# Side-chain requirements of a minibinder for a Deinococcus Roadblock/LAMTOR2 protein

An exposed β-strand edge beside a hydrophobic surface poses a twofold chemical problem. A binder has to satisfy the backbone hydrogen-bonding groups of the strand while covering the nonpolar side chains next to it, all within a rim of charged residues. The target here, a Roadblock/LAMTOR2 domain-containing protein from Deinococcus, presented such a site to a 64-residue minibinder with two strands and two helices.

Target sequence: MKLDTLTNIPGVIASALVGPDGLPIESNGDGGEVLAAELAALRTGLDRMGRRLGSGEVTRLAFTSDRIEVVALAVGDWMLGAALVRSSDTRSAQQALARLAHEVDSLPRVDRS

Starting binder: MRVTAQLAPNLTLRVEWSPPGPGKKLSEKEVKELEARDELEYFRRNPDRLKRWAELMESFGEKQ

Co-folded model of the target and the binder:
């Protein structure tokens, strides 16, 4: 599964992959299913807001609290998010998240004949 | 466009959107006003979603 590469990174508590039209596709970790569902709903609402304002679609979001940062990246039709401990090593986790988002966006669409 | 919203004293949300599409332009003043908002319209219209996000963030912290 694509999210498995994130579970090996220190500080990643949960992860979620949201597909086209906000469909929650995959989740990992305690709370990952809730994360996927809430990211799906949030992206839909923020995209509608962006269209009303003429600002386009969401590309990135981040929730920050005392102990936790949730980062989500929208690439193509996909959104990839992770809940991270706000320890000193969140940069490595965010870089891995960006790399995985690029891999998901690169999935082939070769069956369109 | 980028917006930062202080949803609670210890909970901040940043959102980035792509640039405005063809046929609509925001002035620099309008962009600054949107970026200066303390909260997003989404959470004003959906306060139950704010509570869910606060609970979700707290649950992740408790697992540490």
């Amino acid at each position: 599964m694509k999210l498995d590469t994130l579970t090996n990174i220190p500080g990643v508590i949960a992860s979620a992959l949201v597909g086209p039209d906000g469909l929650p596709i995959e989740s990992n970790g305690d709370g990952g299913e809730v994360l996927a569902a809430e990211l799906a709903a949030l992206r839909t609402g923020l995209d509608r807001m962006g269209r009303r304002l003429g600002s386009g679609e969401v590309t990135r979001l981040a929730f920050t609290s005392d102990r936790i940062e949730v980062v989500a990246l929208a690439v193509g039709d996909w959104m990839l998010g992770a809940a991270l401990v706000r320890s000193s090593d969140t940069r490595s986790a965010q870089q891995a998240l960006a790399r995985l988002a690029h891999e998901v966006d690169s999935l082939p669409r070769v069956d369109r004949s | 466009m980028r917006v930062t919203a202080q949803l609670a004293p210890n909970l901040t949300l940043r959102v980035e959107w792509s640039p405005p599409g063809p046929g609509k332009k925001l002035s620099e003043k309008e962009v600054k006003e949107l970026e200066a908002r303390d909260e997003l319209e989404y959470f004003r219209r959906n306060p139950d979603r704010l509570k869910r996000w606060a609970e979700l963030m707290e649950s992740f912290g408790e697992k540490q």

All structures were computed, and the effects on binding are predictions that have not been checked by experiment. Each variant was made from the best design so far and compared with it. Mutations always refer to the binder.

## 1. p.Lys24Arg

Binder Lys24, in a loop, lay against target Gly54. Its replacement by arginine was predicted to be neutral. Arg24 kept the positive charge but made no persistent contact with the target, suggesting that the original contact contributed little. The starting design was retained.

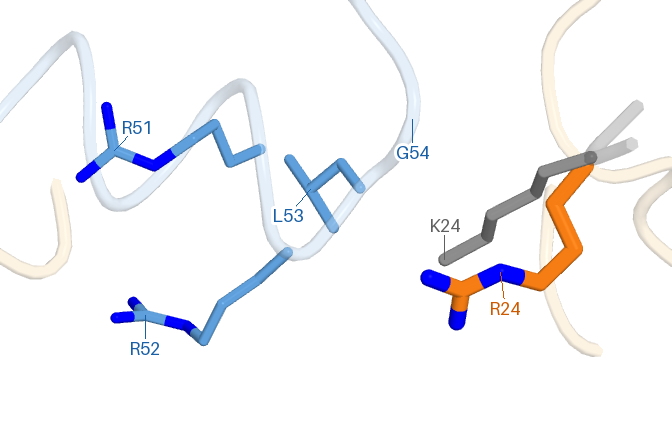
The p.Lys24Arg site, with the old side chain in gray, the new one in orange, and target Arg51, Arg52, Leu53 and Gly54 in blue. Dashes in these pictures mark polar contacts in a single prediction; some don't hold up in repeat predictions, and the text doesn't count them.

## 2. p.Arg14Thr and p.Phe60Trp

In the binder's second strand, Arg14 paired through its backbone with target Ala62. Phe60, in the second helix, occupied a pocket formed by target Ile13, Ala14, Gly31, Ile68, Val70 and Ala83. The variant ranked about level with the start and was not kept. Thr14 preserved the pairing, while Trp60 also reached target Leu35 and hydrogen-bonded to the backbone of target Asp30. Contacts lost by binder Leu56 and Lys63 may have offset these gains.

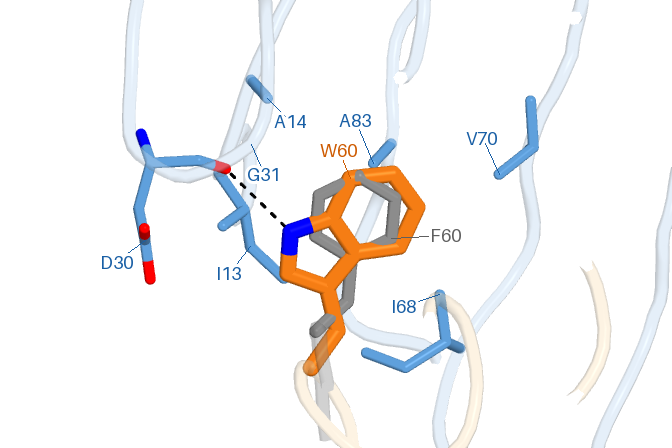
The p.Phe60Trp site among target Ile13, Ala14, Asp30, Gly31, Ile68, Val70 and Ala83.

## 3. p.Arg14Thr and p.Trp17Phe

The same threonine mutation, opposite target Ala62, was combined with a change at the end of that strand. There binder Trp17 hydrogen-bonded to the backbone of target Leu46 and contacted target Leu46, Met49, Gly50, Ser55, Glu57 and Val58. The prediction was essentially unchanged, and the start was retained. Thr14 again paired normally. Phe17 lost the interactions with target Leu46 but kept the rest, so the indole hydrogen bond appeared dispensable.

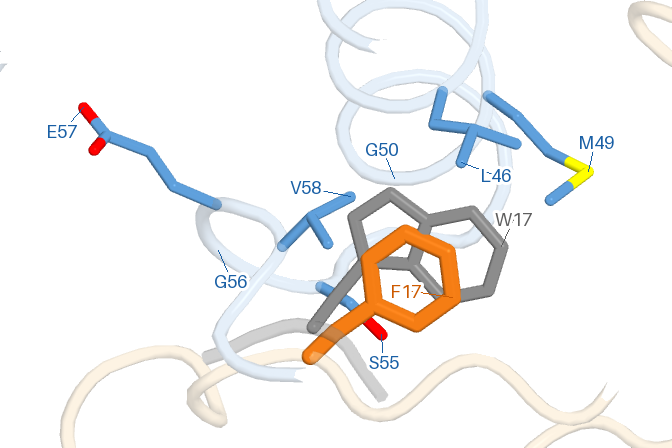
The p.Trp17Phe site with target Leu46, Met49, Gly50 and Ser55 through Val58.

## 4. p.Pro20Gln

Binder Pro20 sat in a loop without any lasting target contact. Glutamine was expected neither to help nor to hurt, and was not adopted. It also stayed clear of the target, which probably accounted for the tolerance. Elsewhere, binder Asp38 gained a salt bridge to target Arg52, and binder Gly61 lost its hydrogen bond to target Arg67.

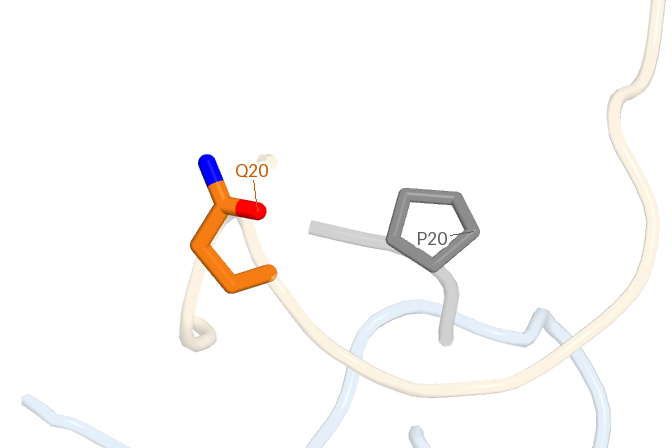
The p.Pro20Gln site, with the old binder superimposed on the new pose and no target residue near enough to draw.

## 5. p.Leu26Phe and p.Phe60Pro

The binder's loop residue Leu26 grazed target Leu53 and Ser55, whereas Phe60 filled the pocket around target Ile68 and Val70. This variant ranked far worse and was discarded. It could not be placed reliably on the target, so no new contacts could be assigned. Proline lacks both an aromatic ring and a backbone amide hydrogen, and plausibly emptied the pocket while distorting the helix, although an effect of Phe26 could not be excluded.

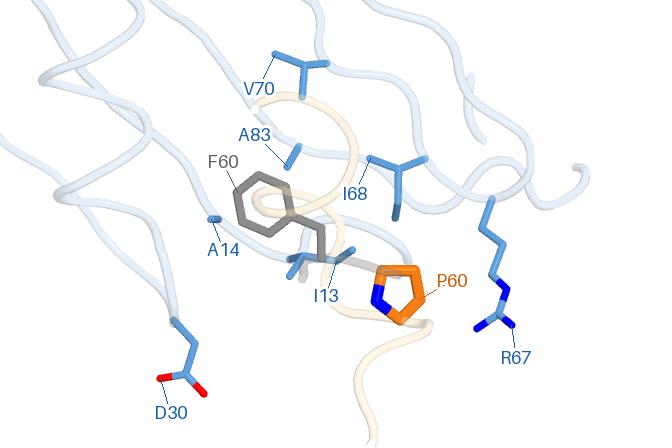
The p.Phe60Pro site, with the variant superimposed on the earlier pose, near target Ile13, Ala14, Ile68, Val70 and Ala83.

## 6. p.Leu11Lys

At the beginning of the binder's second strand, Leu11 rested on target Phe63. Lysine came out behind in the prediction and was dropped. It still touched that ring, but binder Trp53 lost contact with target Leu35 and Leu39, and new contacts elsewhere did not compensate. A charge at the edge of this hydrophobic cluster may have disturbed its packing.

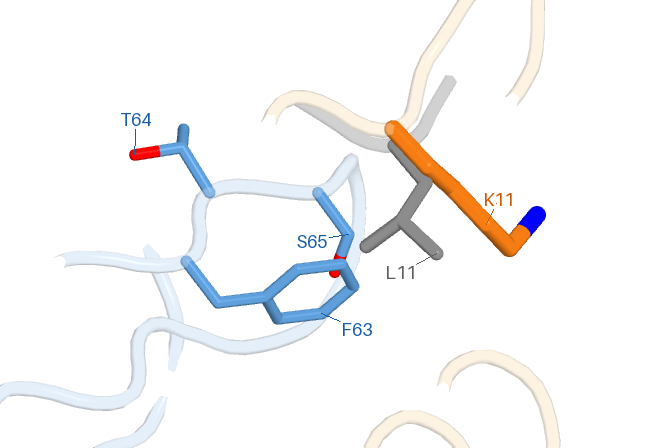
The p.Leu11Lys site beside target Phe63, Thr64 and Ser65.

## 7. p.Ser18Pro and p.Phe60Trp

Just beyond the second strand, binder Ser18 formed backbone hydrogen bonds with target Ser55 and Glu57, while binder Phe60 sat in the pocket by target Ile68. The pair ranked better, and the variant became the best design so far. Pro18 kept a backbone hydrogen bond to target Ser55 and lay against target Gly56 and Thr59. Trp60 again reached target Leu35 and the Asp30 backbone. Since tryptophan had brought no net gain in variant 2, loop stiffening by proline was a plausible explanation, but neither mutation was tested alone.

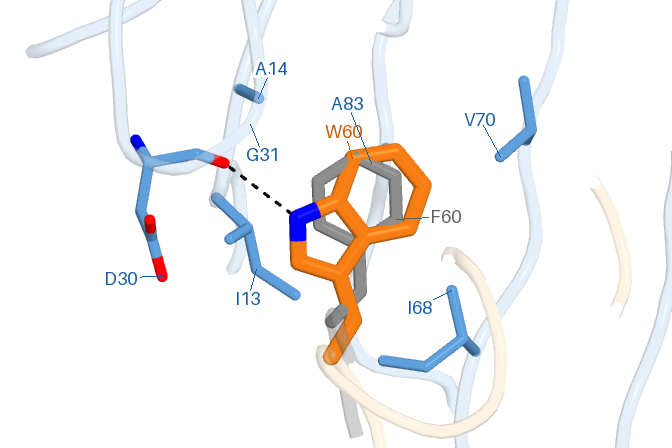
The p.Phe60Trp site surrounded by target Ile13, Ala14, Asp30, Gly31, Ile68, Val70 and Ala83.

## 8. p.Arg49Phe and p.Leu56Arg

In the binder's second helix, Arg49 formed a salt bridge with target Glu38, and Leu56 touched target Val34. Together the mutations were predicted to be deleterious, and neither was kept. Phe49 only brushed target Ala41, while Arg56 took over the salt bridge and gave up the valine contact. Binder Tyr42 and Phe43 also lost contact with target Leu42. Relocating the positive charge apparently could not make up for the lost nonpolar packing.

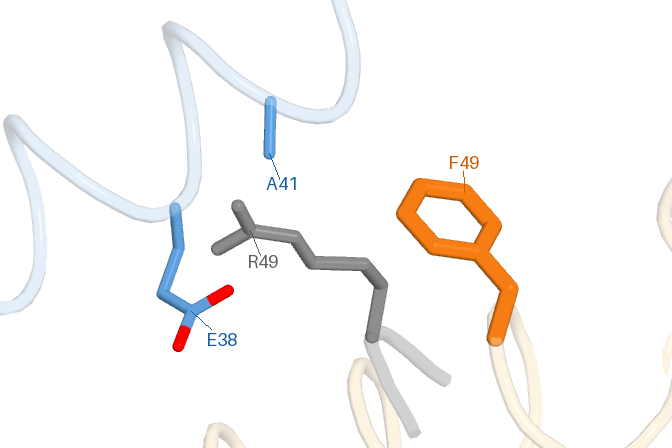
The p.Arg49Phe site with target Glu38 and Ala41.

## 9. p.Trp60Phe and p.Gly61Ala

Binder Trp60 filled the pocket and bonded to the backbone of target Asp30, and its neighbor Gly61 made only glancing contact with target Arg67 and Ile68. The ranking hardly moved, so variant 7 remained the best design so far. Phe60 kept the nonpolar contacts without the hydrogen bond, and Ala61 settled against target Arg67 and Ile68. As in variant 2, either aromatic ring seemed to suit the pocket.

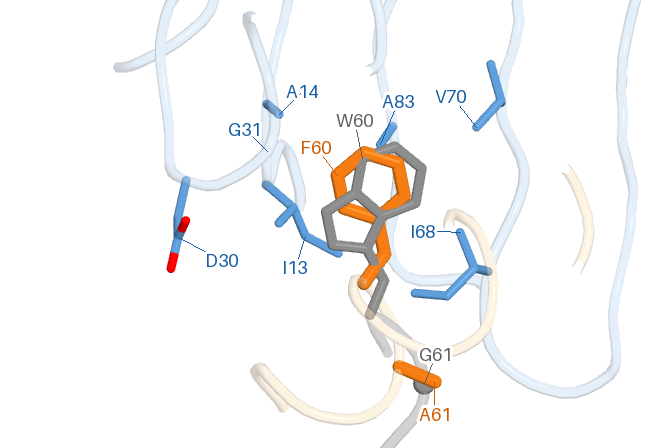
The p.Trp60Phe and p.Gly61Ala sites with target Ile13, Ala14, Asp30, Gly31, Ile68, Val70 and Ala83.

## 10. p.Leu34Arg and p.Gln64Met

Leu34, in the binder's first helix, contacted target Leu53, and the binder's terminal Gln64 lay against target Ile13 and Val85. The combination was expected to hurt and was set aside. Arg34 still reached target Leu53, whereas Met64 retained only target Val85. Either the charge beside a leucine or the reduced terminal contact could have been responsible.

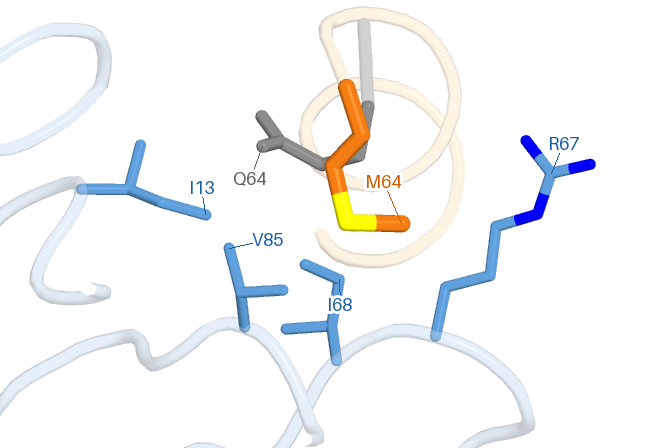
The p.Gln64Met site near target Ile13, Arg67, Ile68 and Val85.

## 11. p.Met57Ile and p.Lys63Arg

Along the binder's second helix, Met57 covered target Phe63, Ile68 and Val70, and Lys63 formed a salt bridge with target Asp30. The variant came out even and was not carried forward. Ile57 and Arg63 reproduced those interactions, suggesting that exact shape mattered little when hydrophobicity and charge were conserved.

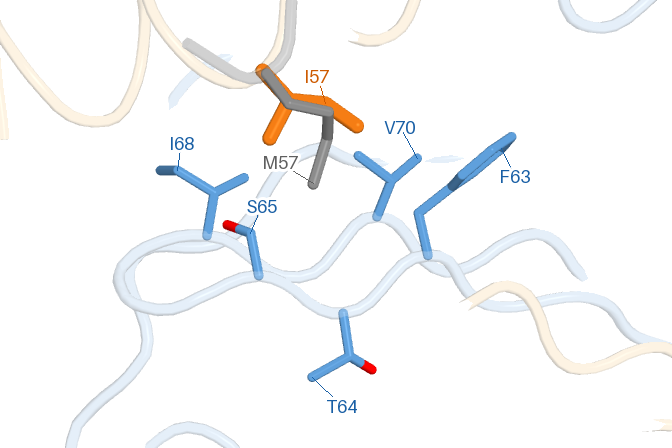
The p.Met57Ile site with target Phe63, Thr64, Ser65, Ile68 and Val70.

## 12. p.Arg14Lys and p.Lys63Arg

Binder Arg14 paired with the backbone of target Ala62, and binder Lys63 with the carboxylate of target Asp30. Exchanging the two basic residues was predicted to be neutral, leaving variant 7 in place. Both interactions persisted, as might be expected of a main-chain hydrogen bond and a salt bridge that either cation can form.

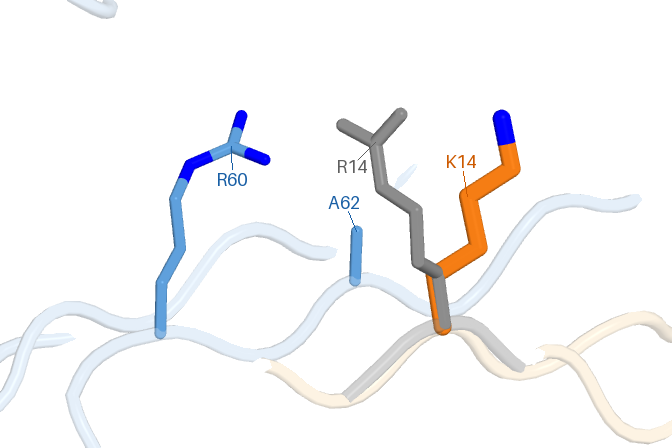
The p.Arg14Lys site opposite target Arg60 and Ala62.

## 13. p.Glu39Ile

Glu39, in the binder's first helix, had no stable contact with the target. Isoleucine came out far ahead in the prediction, and this variant became the best design so far. Ile39 only skimmed target Leu46 and Met49, too lightly for direct contact to explain so large a change. Among other shifts, binder Val15 and Trp17 regained contact with target Val58 and Ser55, respectively, and binder Arg14 formed a salt bridge with target Glu69. Removing a carboxylate from nonpolar surroundings may have lowered the cost of shedding water or improved the binder's own core.

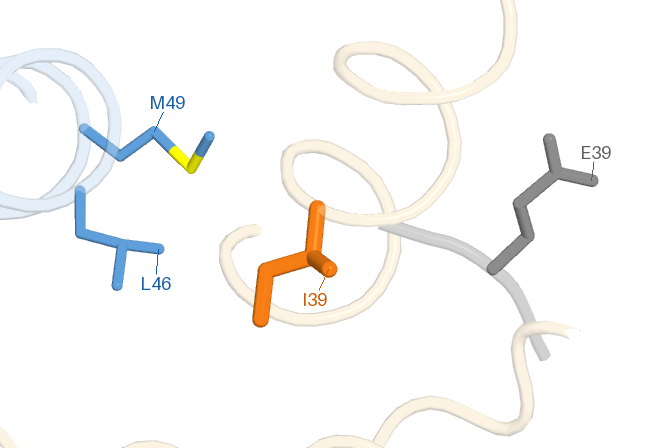
The p.Glu39Ile site near target Leu46 and Met49, with the old binder superimposed on the new pose.

## 14. p.Val15Tyr

From the second strand, binder Val15 pointed toward target Leu46 and Val58. Tyrosine was predicted to be strongly deleterious and was rejected. It kept both contacts and added target Leu61, but binder Leu13 lost that same leucine and binder Trp17 parted from target Leu46. The large ring probably crowded its neighbors in a space suited to a small side chain.

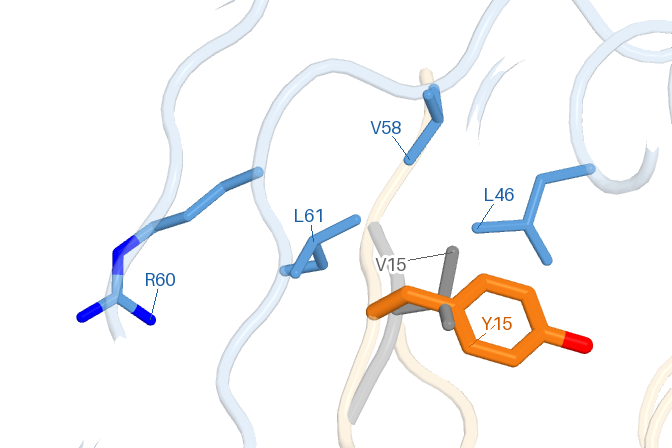
The p.Val15Tyr site among target Leu46, Val58, Arg60 and Leu61.

## 15. p.Trp17Ser and p.Arg49Lys

Binder Trp17 lay between target Leu46 and the target loop around Ser55, while binder Arg49 formed its salt bridge with target Glu38. The variant ranked about the same as variant 13, which was retained. Lys49 preserved the bridge, but Ser17 made only marginal contact with the loop. New interactions of binder Pro18 with target Gly56 and of binder Val31 with target Leu53 may have compensated for the missing ring.

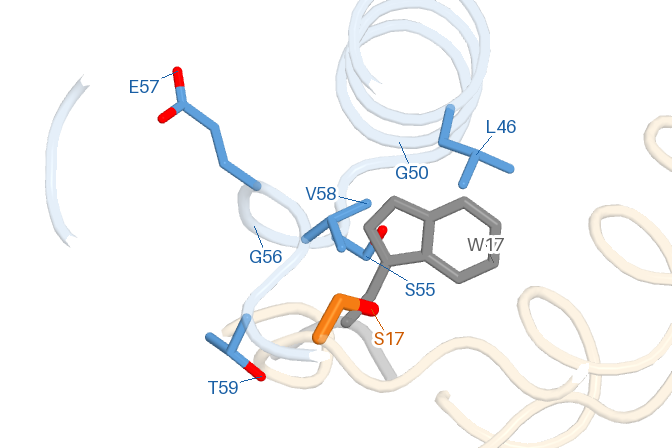
The p.Trp17Ser site with target Leu46, Gly50 and Ser55 through Thr59.

## 16. p.Trp17His and p.Arg49Met

The same binder residues, Trp17 against target Leu46 and Arg49 opposite target Glu38, were next changed to histidine and methionine. This pair ranked worse and was not kept. His17 hydrogen-bonded to target Ser55, and Met49 lay on target Ala41 and Leu42 without a salt bridge. Comparison with variants 8 and 15 pointed to the lost charge at position 49 as the likelier cause, although histidine may have contributed.

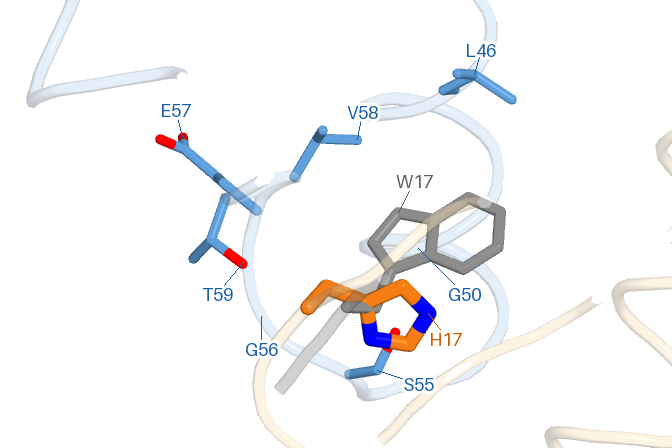
The p.Trp17His site with target Leu46, Gly50 and Ser55 through Thr59.

## 17. p.Leu13Ser and p.Glu35Asp

Leu13, in the binder's second strand, contacted target Leu61 and Phe63. Glu35, in its first helix, touched target Leu53 and hydrogen-bonded to target Ser55. The variant fell far behind in the prediction and was discarded. Ser13 kept only target Phe63, and the shorter Asp35 lost the hydrogen bond. A small polar residue within the hydrophobic cluster was a plausible cause, but the two effects were not separated.

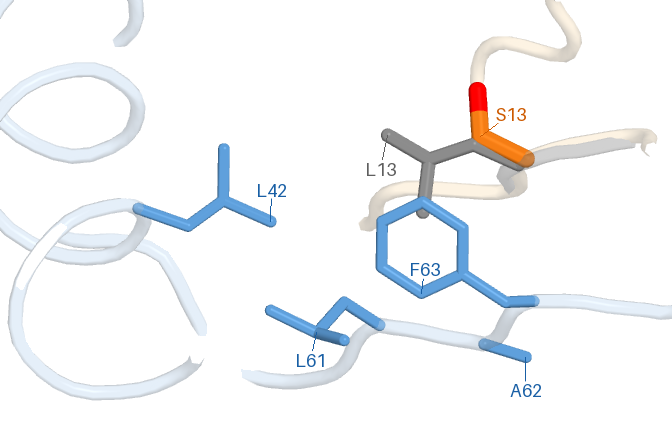
The p.Leu13Ser site with target Leu42, Leu61, Ala62 and Phe63.

## 18. p.Leu7Lys

Leu7 reached target Phe63 from the binder's first strand. Lysine here was expected to hurt severely and was not adopted. It made no sustained target contact, and the surrounding packing shifted, with binder Phe43 moving from target Leu42 to target Phe63 and binder Met57 losing target Val70. The leucine had probably helped organize a nonpolar core shared by the two proteins.

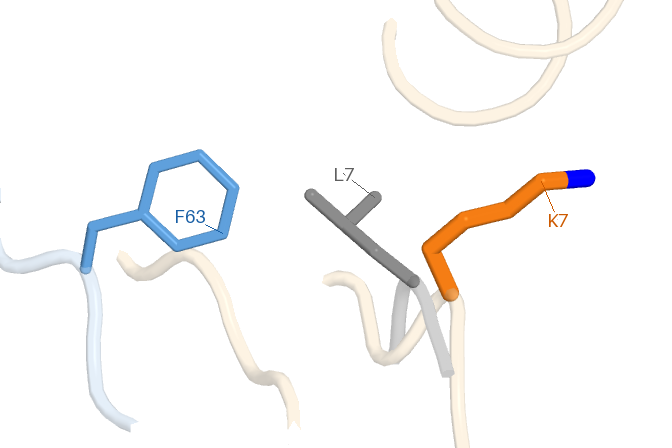
The p.Leu7Lys site beside target Phe63.

## The final design and the preferences of the target

The best design overall was variant 13, which carried p.Ser18Pro, p.Glu39Ile and p.Phe60Trp. It ranked far better than the start, and its interface was predicted with confidence.

Final binder: MRVTAQLAPNLTLRVEWPPPGPGKKLSEKEVKELEARDILEYFRRNPDRLKRWAELMESWGEKQ

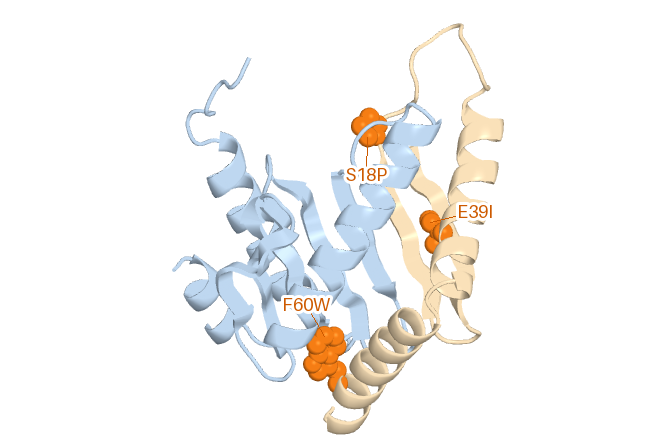
The final complex, with the target in pale blue, the binder in pale orange and the side chains that differ from the start as orange spheres.

The predictions favored a binder whose residues 12, 14 and 16 paired through their backbones with the target strand from Thr59 to Thr64. Beside that pairing, they favored leucines at binder positions 7, 11 and 13 around target Phe63, a compact valine at 15, and nonpolar isoleucine over glutamate at 39. Proline at 18 was a likely, though unisolated, benefit. In the second helix, Trp53 and methionine or isoleucine at 57 covered the hydrophobic surface, and phenylalanine or tryptophan at 60 filled the pocket by target Ile68 and Val70. At the rim, arginine or lysine at binder positions 49 and 63 matched target Glu38 and Asp30, respectively.

Binder positions 14, 20 and 24 tolerated the changes tried, and even the extensive contacts of Trp17 appeared replaceable. The predictions argued against lysine at 7 or 11 and a bulky ring at 15. Less directly, through paired mutations, they also disfavored a small polar residue at 13, an uncharged residue at 49 and proline in the helix at 60.